The target is 4a-hydroxytetrahydrobiopterin dehydratase from an Armatimonadota bacterium.

Target sequence: MMTCLSEDEATTRLQGLPGWRICEEGIRKTYAFRSFREAIEFTQAVAEIAEAYKHVPLIEIRRNEVTITFPPQGGCGISDLDIALATHMDLAQE

Starting antibody Fv, with heavy and light chains each numbered sequentially: VH: EVQLVESGGGLVQPGGSLRLSCAASGYTFSDYDMNWVRQAPGKGLEWVGMIMIKADYIRYNQKFKDRFTISVDKSKNTLYLQMNSLRAEDTAVYYCARIGSSGREDPFAYWGQGTLVTVSS VL: DIQMTQSPSSLSASVGDRVTITCRASKTIYKMLAWYQQKPGKAPKLLIYSASKLQSGVPSRFSGSGSGTDFTLTISSLQPEDFATYYCQQTFVPPFTFGQGTKVEIK

Modelled complex:
């Protein structure tokens, strides 16, 4: 059974993840790219991470921007798995 | 000071079972992912599996999935590796490893000393 | 599974030499690569993470570079304590596979 992160734990974890914000729907970040092709390439990396961890975020592509949202799951607001995938996605953008 | 101490290794016959322990101290046990890595004598490192403790999320190297089980006892700050149906090729030093302070950016920053498992008839 | 291939499998070098070890992934792992040092009878020690970031306490003669599929660990001036085996590891997706290792020996 998954243990929910406390609000303090989530806030602390996100301080190391620039641009990720806590919102009522979980955690969210918008990534901006120089081109649509780069946005699609990043989305492919996101898909690889999501499939490998069996944990799929909401993905919105708007031209050169990609918005990733990890919504609440199982009655928990923010899970440690959400933080893990957010970290991997930030590393994949670099 | 972060410390990881493996135990439970030893000699076992093929087909046997063994449970390894990794006692953790010096940090909040549930805050950090834990991993098992093995190394056969004279060979390289092989990732066995991991647990994200708070998420209760476990992944295995698929070659071990049906024979090895990862678990924790949070009250004892201890990680376990249950190994069943052991084969000669499972002979290795088994390490537990924790991710670094910055979370998943520092993959395996802390390692135990390892415990030797020998599988032979 | 993502295969990690190191080159060379072994090398001989003298103190003061510049040593370069390469690691190739079978598919892009972006910058999600770690390097470890291991001496006989000891656990591995993390040197480099995220391809190029130096772990705390690791001497600055160690550096890492690369992204995508091709990565390099460099020791700028080899010291006596650097004779060891070095491993790369992809940290992108499970299973988190290692390279086969590169043994650095005294010449």

Every structure and every verdict on binding here comes from computation, with nothing measured.

How does heavy K54D/A55M/E105S alter the way the binder recognises the target? Predicted recognition worsens greatly. Heavy K54, in CDR-H2, pairs its backbone with that of target T3 and forms a salt bridge with target E9. Aspartate still hydrogen-bonds to T3, but loses the bridge and brings a negative charge near target D80. Heavy M55 gains contacts with target M1, M2 and L81, while heavy S105 trades target L91 for H88. Charge repulsion is a plausible culprit, though the mutations are not separated.

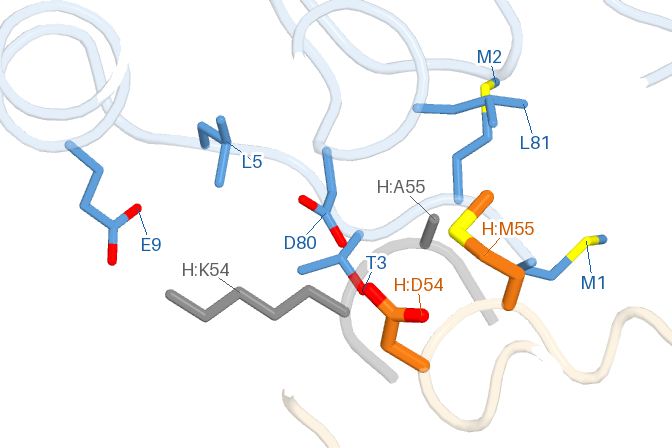
Heavy K54D/A55M near target M1, T3, E9 and D80, with old side chains gray, new ones orange and target residues blue. The close-ups each come from a single predicted structure, whose polar contacts are dashed; the discussion ignores those that don't recur across predictions.

Does heavy D56I/Y57T with light M32T weaken or strengthen the binder's grip? It weakens the predicted grip severely. In the running best, heavy D56 and Y57 hydrogen-bond to the backbones of target M1 and Y53, respectively, and light M32 rests against target H88 and L91. The mutant cannot be placed reliably, so its contacts are unknown. Isoleucine has no side-chain hydrogen bond to offer, and the threonines may be too short.

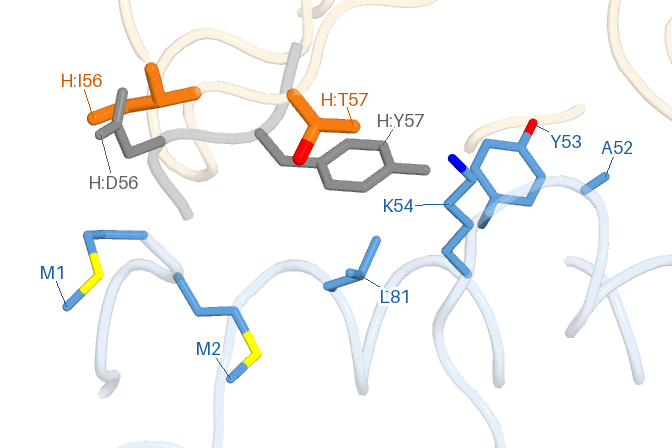
Heavy D56I/Y57T beside target M1, Y53 and L81.

Is light M32F/K53T/F92V likely to be harmful to binding? Yes, it is predicted to be very harmful. Light F92, in CDR-L3, lies against E48 and I49 on a target helix, light M32 covers target H88 and L91, and light K53 only grazes target E94. No dependable arrangement emerges for the mutant. Shrinking the ring at light 92 could leave that helix poorly covered, but the other mutations may contribute.

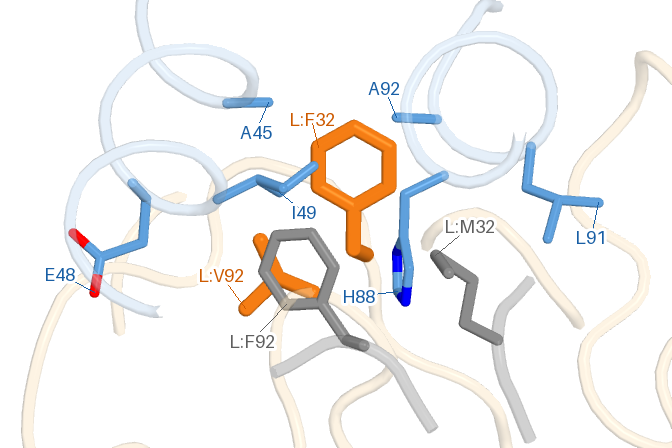
Light M32F/F92V with target E48, I49, H88 and L91.

Suppose someone swaps in heavy K54P. Would that be an upgrade for binding? No, a predicted downgrade. Proline keeps a backbone hydrogen bond to target T3 and meets target D80, but the backbone pairing with T3 and the salt bridge to target E9 disappear. Proline has neither a positive charge nor a backbone NH, which probably makes it a poor stand-in here.

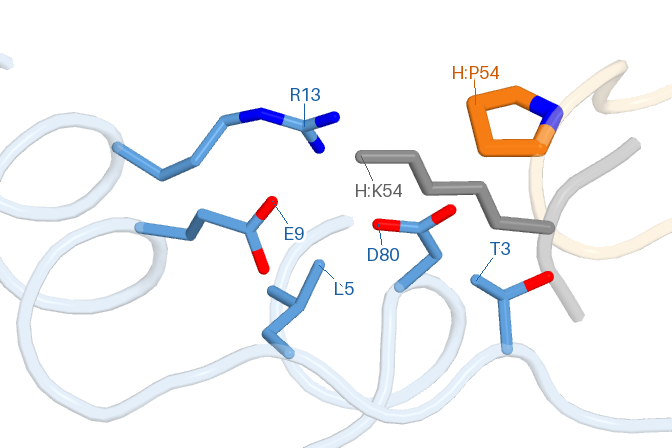
Heavy K54P among target T3, E9 and D80.

Does heavy D56T/R104Y/E105R gain or lose affinity compared with the running best? It loses predicted affinity. In CDR-H3, heavy R104 bridges to target D80 despite sitting near the like-charged target R13. Tyrosine gives up that bridge and leans on target H88. Heavy R105 keeps the contact with target L91 and adds a bridge to target E94, while heavy T56 loses the hydrogen bond to target M1. Packing by heavy M52 and Y57 also thins, and the gains apparently fail to cover the losses.

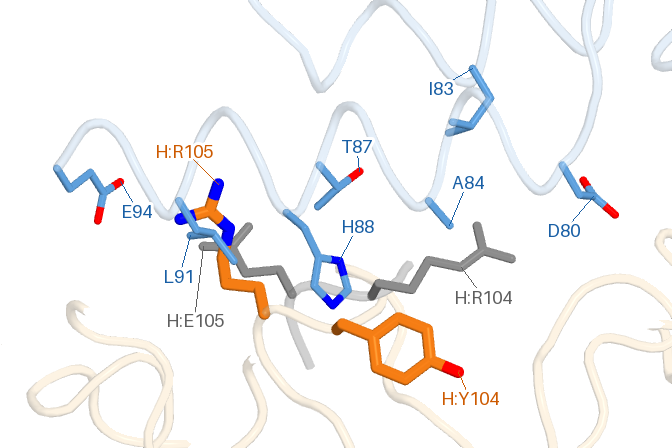
Heavy R104Y/E105R alongside target D80, H88, L91 and E94.

How does light T91I change recognition of the target? Computed recognition becomes much worse. The backbone of light T91 hydrogen-bonds to target H88, whereas isoleucine hardly reaches that histidine. Since the lost bond belongs to the backbone, the larger, nonpolar side chain may act by shifting CDR-L3. New contacts elsewhere, including a salt bridge from light K53 to target E94, do not rescue the design.

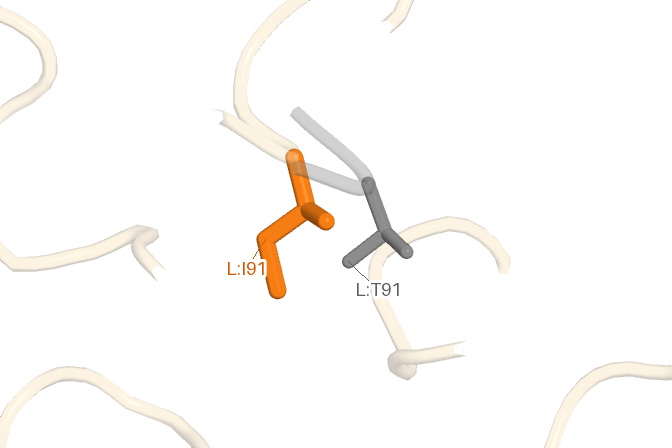
Light T91I, with no target residue near enough to draw.

Would you expect heavy Y57M to weaken or strengthen the grip? Neither, as the modelled grip is essentially unchanged. Methionine lies against target Y53 and L81 as tyrosine does, but drops the hydrogen bond to the Y53 backbone. Meanwhile, heavy A55 picks up contacts with target D80 and L81. Either packing matters more than that bond or the neighbour compensates. The running best keeps tyrosine.

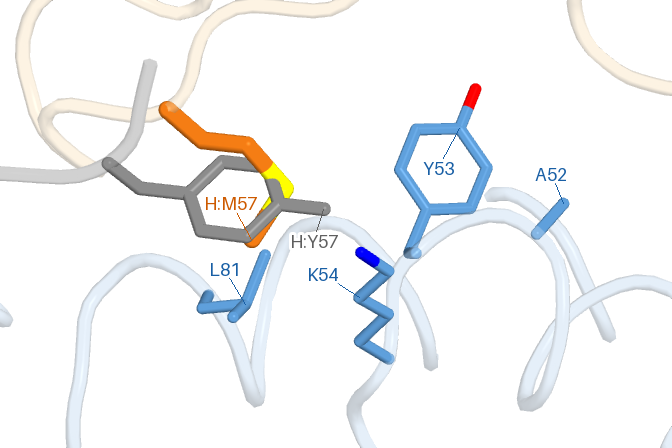
Heavy Y57M next to target Y53 and L81.

Is heavy Y57W likely to harm binding? No, it is predicted to be neutral. Tryptophan reproduces both the packing against target Y53 and L81 and the hydrogen bond to the Y53 backbone. The site seems to accept various large hydrophobic side chains, but the bigger ring finds nothing new and is not adopted.

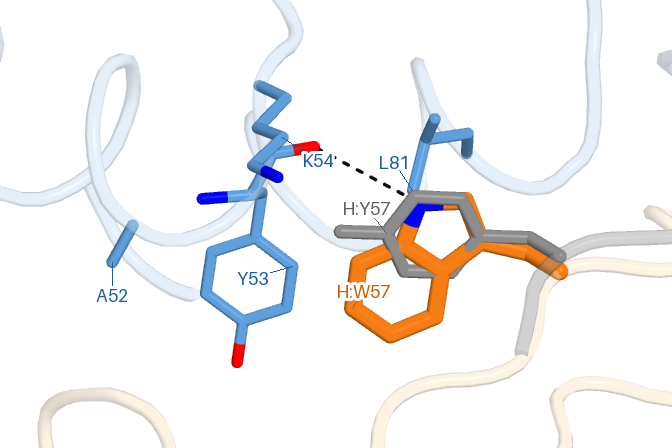
Heavy Y57W with target A52, Y53, K54 and L81.

Suppose heavy D31T and light F92V/P94A go in together. Is that an upgrade? No, predicted binding takes a steep downgrade. Heavy D31 only brushes target R13, but light F92 covers target E48 and I49, and light P94 sits against target Y53. The mutant has no trustworthy placement. Both light mutations remove bulk, and losing proline may loosen the loop. Light F92V again features in a large loss, again in company.

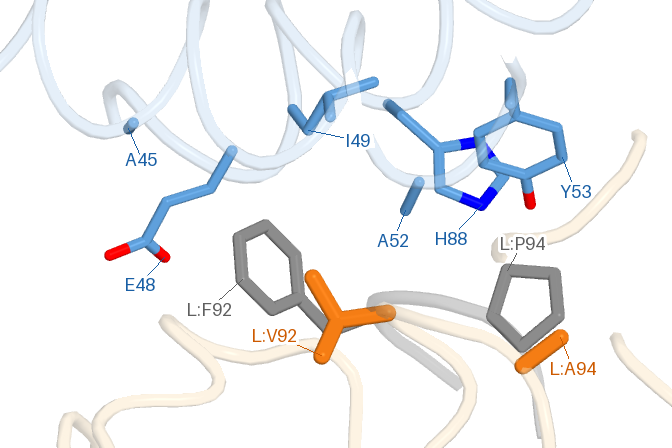
Light F92V/P94A, laid onto the earlier design's pose, near target E48, I49 and Y53.

Does light M32Y gain or lose affinity against the running best? Neither, since predicted affinity is conserved. This CDR-L1 tyrosine retains methionine's packing against target H88 and L91, extends it to target A92, and hydrogen-bonds to the backbones of H88 and A92. However, heavy M52 leaves target A84 and heavy Y57 leaves target L81, which may cancel the gain. The mutation is not kept.

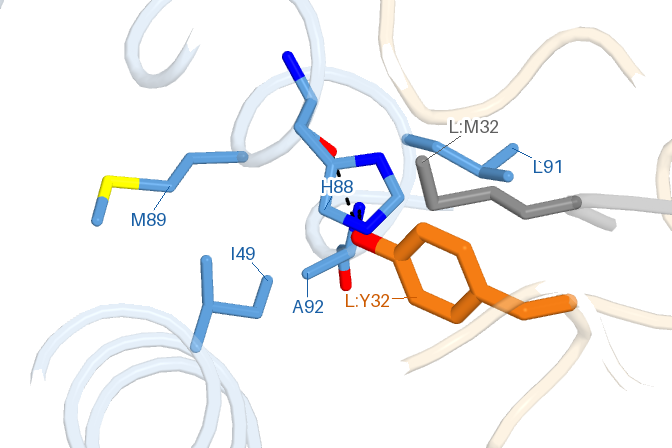
Light M32Y beside target H88, L91 and A92.

What does light K31R do to recognition? Predicted recognition is about the same. Lysine skims target E94, at the end of the chain, and arginine settles more closely against it. The charge is conserved, and extra contact with a possibly mobile terminus may be worth little. Lysine stays.

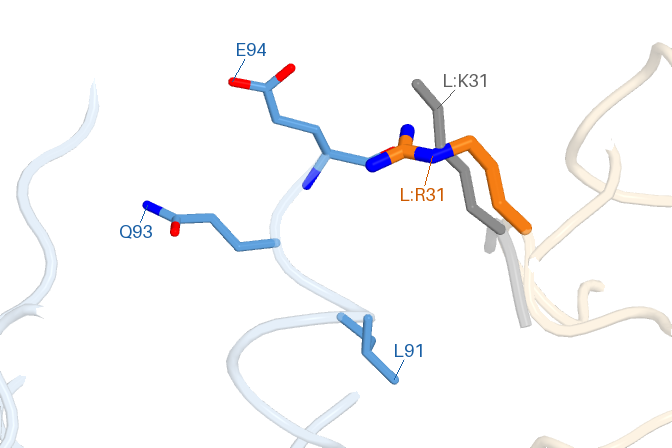
Light K31R near target L91, Q93 and E94.

Can you tell whether heavy D33Q weakens or strengthens the grip? It strengthens the predicted grip, and this design becomes the running best. Neither residue at this CDR-H1 position touches the target steadily, so direct contacts do not explain the result. Nearby heavy D31 gains a salt bridge with target R13, while heavy M52 and R104 lose some packing. Removing a negative charge in the neighbourhood of target D80 might help.

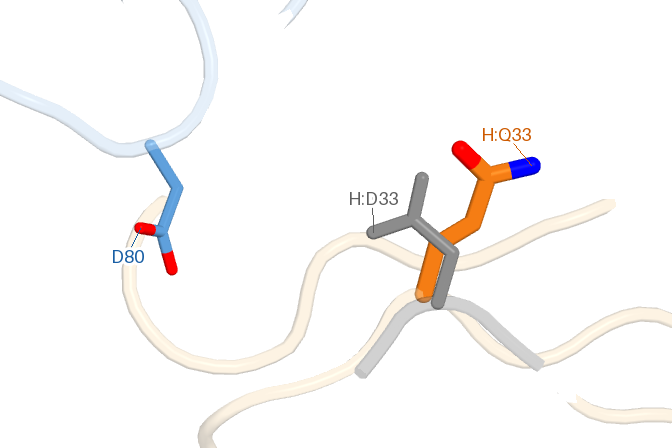
Heavy D33Q with target D80.

Is heavy S30H with light Y30F/V93H likely to hurt binding? Yes, the predicted harm is large. Heavy S30 has only a glancing contact with target D80, while light Y30 rests on target A45 and A92 and light V93 on target A52. The mutant's position on the target is uncertain. A larger, polar histidine may fit badly where valine meets alanine, although the other mutations cannot be cleared.

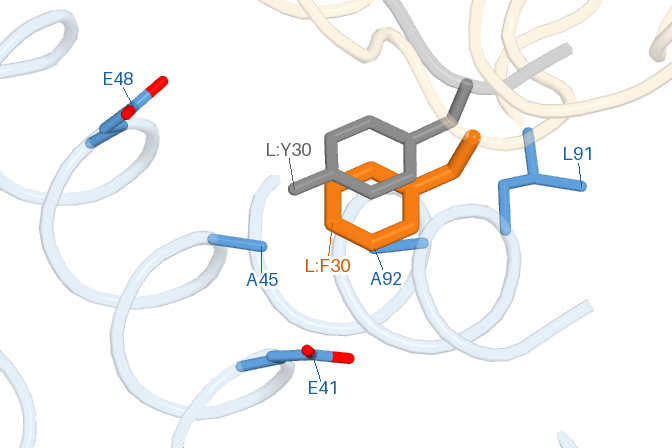
Light Y30F among target E41, A45, E48 and A92.

Suppose someone introduces heavy D106G with light Y30R/M32F. Would binding get an upgrade? Yes, a predicted upgrade, and all three join heavy D33Q in the running best. Glycine gives up the hydrogen bond from heavy D106 to target H88. Light R30 keeps the packing against target A45 and A92 and adds a hydrogen bond to the A92 backbone. Light F32 covers target H88, L91 and A92, as methionine did just before. Heavy K54 also gains contact with target D80, and light F92 with target A45. No single mutation can take the credit, but light M32F, earlier part of a large loss, is evidently acceptable in this setting.

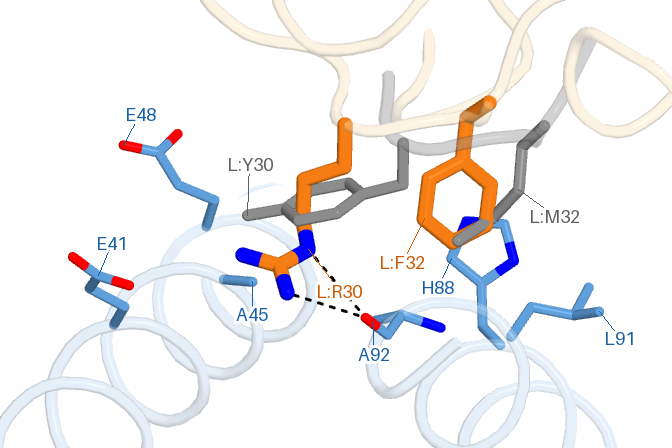
Light Y30R/M32F alongside target A45, H88, L91 and A92.

Does heavy M50K/D56N with light F32Y gain or lose affinity relative to the running best? It loses a great deal of computed affinity. Beforehand, heavy M50 touches target Y53, heavy D56 hydrogen-bonds to target M1, and light F32 covers the patch around target H88. Afterwards, no convincing complex is found. Tyrosine at light 32 was tolerated earlier, so suspicion falls on the heavy mutations, especially a lysine that may bury its charge against an aromatic ring.

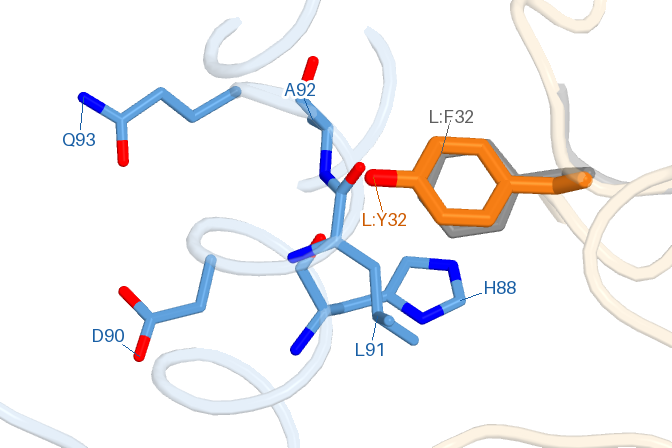
Light F32Y, laid onto the earlier design's pose, with target H88, L91 and A92.

How does heavy D31T/K54R with light R30Q alter recognition? Modelled recognition worsens sharply. Heavy R54 stays against target D80, but loses lysine's bonds to target T3 and E9 and approaches the positive target R13. Light Q30 retains only faint contact with target A45 and A92, and light T91 loses its bond to target H88. Heavy D31, by now just grazing R13, has little contact to lose. Blame cannot be apportioned, but conserving a charge need not conserve a salt bridge.

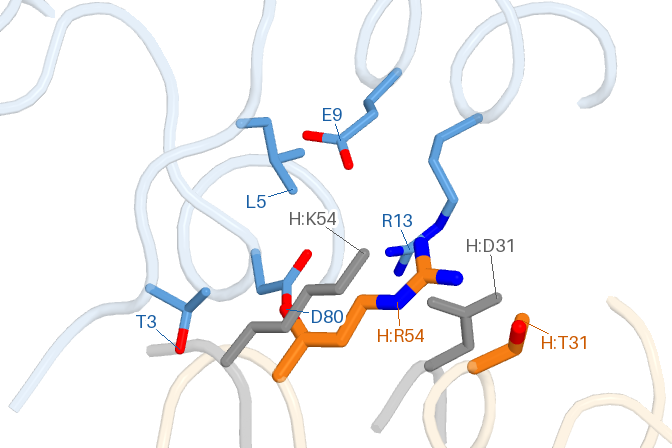
Heavy D31T/K54R near target T3, E9, R13 and D80.

Does light K31R weaken or strengthen the grip of the present running best? Neither, because the predicted grip scarcely moves. Arginine now hydrogen-bonds to the backbone of target E94, which lysine only brushes. As before, closer contact with the terminus seems to add little, and the mutation is left out.

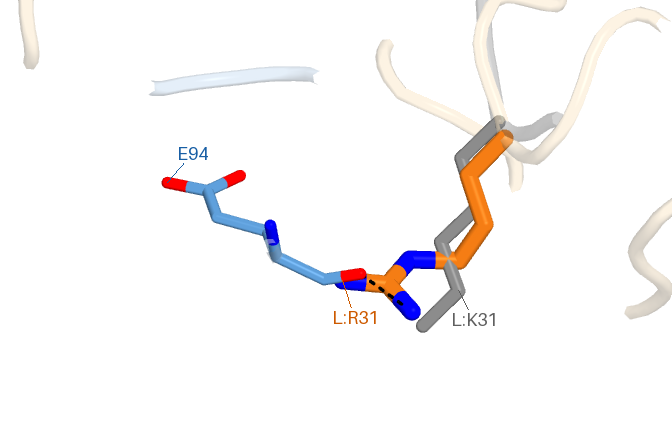
Light K31R beside target E94.

Is heavy M52L likely to be harmful to binding? No, it is expected to be neutral. Leucine preserves this CDR-H2 position's contacts with target L81 and A84. Both it and heavy M50 lose their packing against target Y53, and light R30 its packing against target A92. Hydrophobic cover of L81 and A84 may be enough here. Methionine is retained.

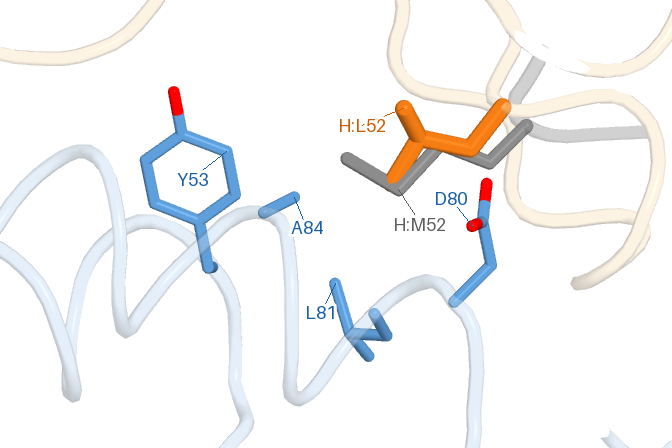
Heavy M52L among target Y53, D80, L81 and A84.

The best design overall carries heavy D33Q/D106G and light Y30R/M32F. It is predicted to bind far better than the starting antibody, and its interface is modelled with confidence.

Its sequence is: VH: EVQLVESGGGLVQPGGSLRLSCAASGYTFSDYQMNWVRQAPGKGLEWVGMIMIKADYIRYNQKFKDRFTISVDKSKNTLYLQMNSLRAEDTAVYYCARIGSSGREGPFAYWGQGTLVTVSS VL: DIQMTQSPSSLSASVGDRVTITCRASKTIRKFLAWYQQKPGKAPKLLIYSASKLQSGVPSRFSGSGSGTDFTLTISSLQPEDFATYYCQQTFVPPFTFGQGTKVEIK

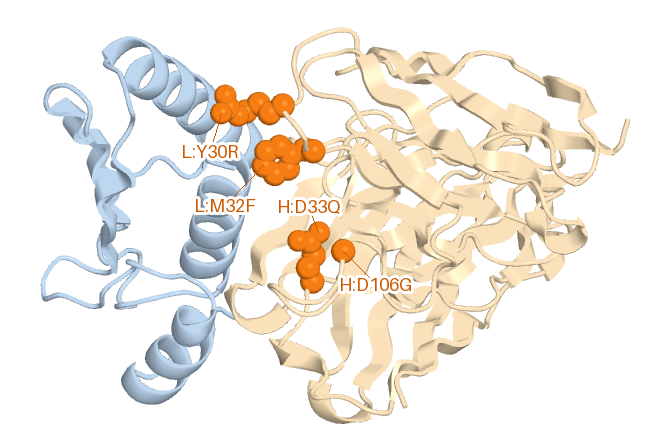
The whole final complex, with the target pale blue, the binder pale orange and side chains that differ from the start as orange spheres.

What does this target want from a binder? On the heavy chain, the predictions favor lysine at 54, reaching target E9 while its backbone pairs with target T3. They also favor hydrophobic cover of target Y53, L81 and A84, supplied by heavy M50, methionine or leucine at heavy 52, and tyrosine, tryptophan or methionine at heavy 57. Glutamine is preferred to aspartate at heavy 33, apparently through an indirect effect.

On the light chain, the predictions favor threonine at 91, with its backbone bonded to target H88, and nonpolar F92, V93 and P94 along the target helix from A45 to Y53. Light 32 suits a large side chain over target H88 and L91. Phenylalanine there, arginine at light 30 and glycine at heavy 106 are favored as a set, while closer contact between light 31 and target E94 brings no clear predicted benefit.

The clearest mutations to avoid are heavy K54P and light T91I, each predicted to weaken binding on its own. With less certainty, because they come only in combinations, the predictions also disfavor aspartate or arginine at heavy 54, lysine at heavy 50, replacing heavy D56 or R104, histidine at light 93, and small side chains at heavy 57 or light 32, 92 and 94.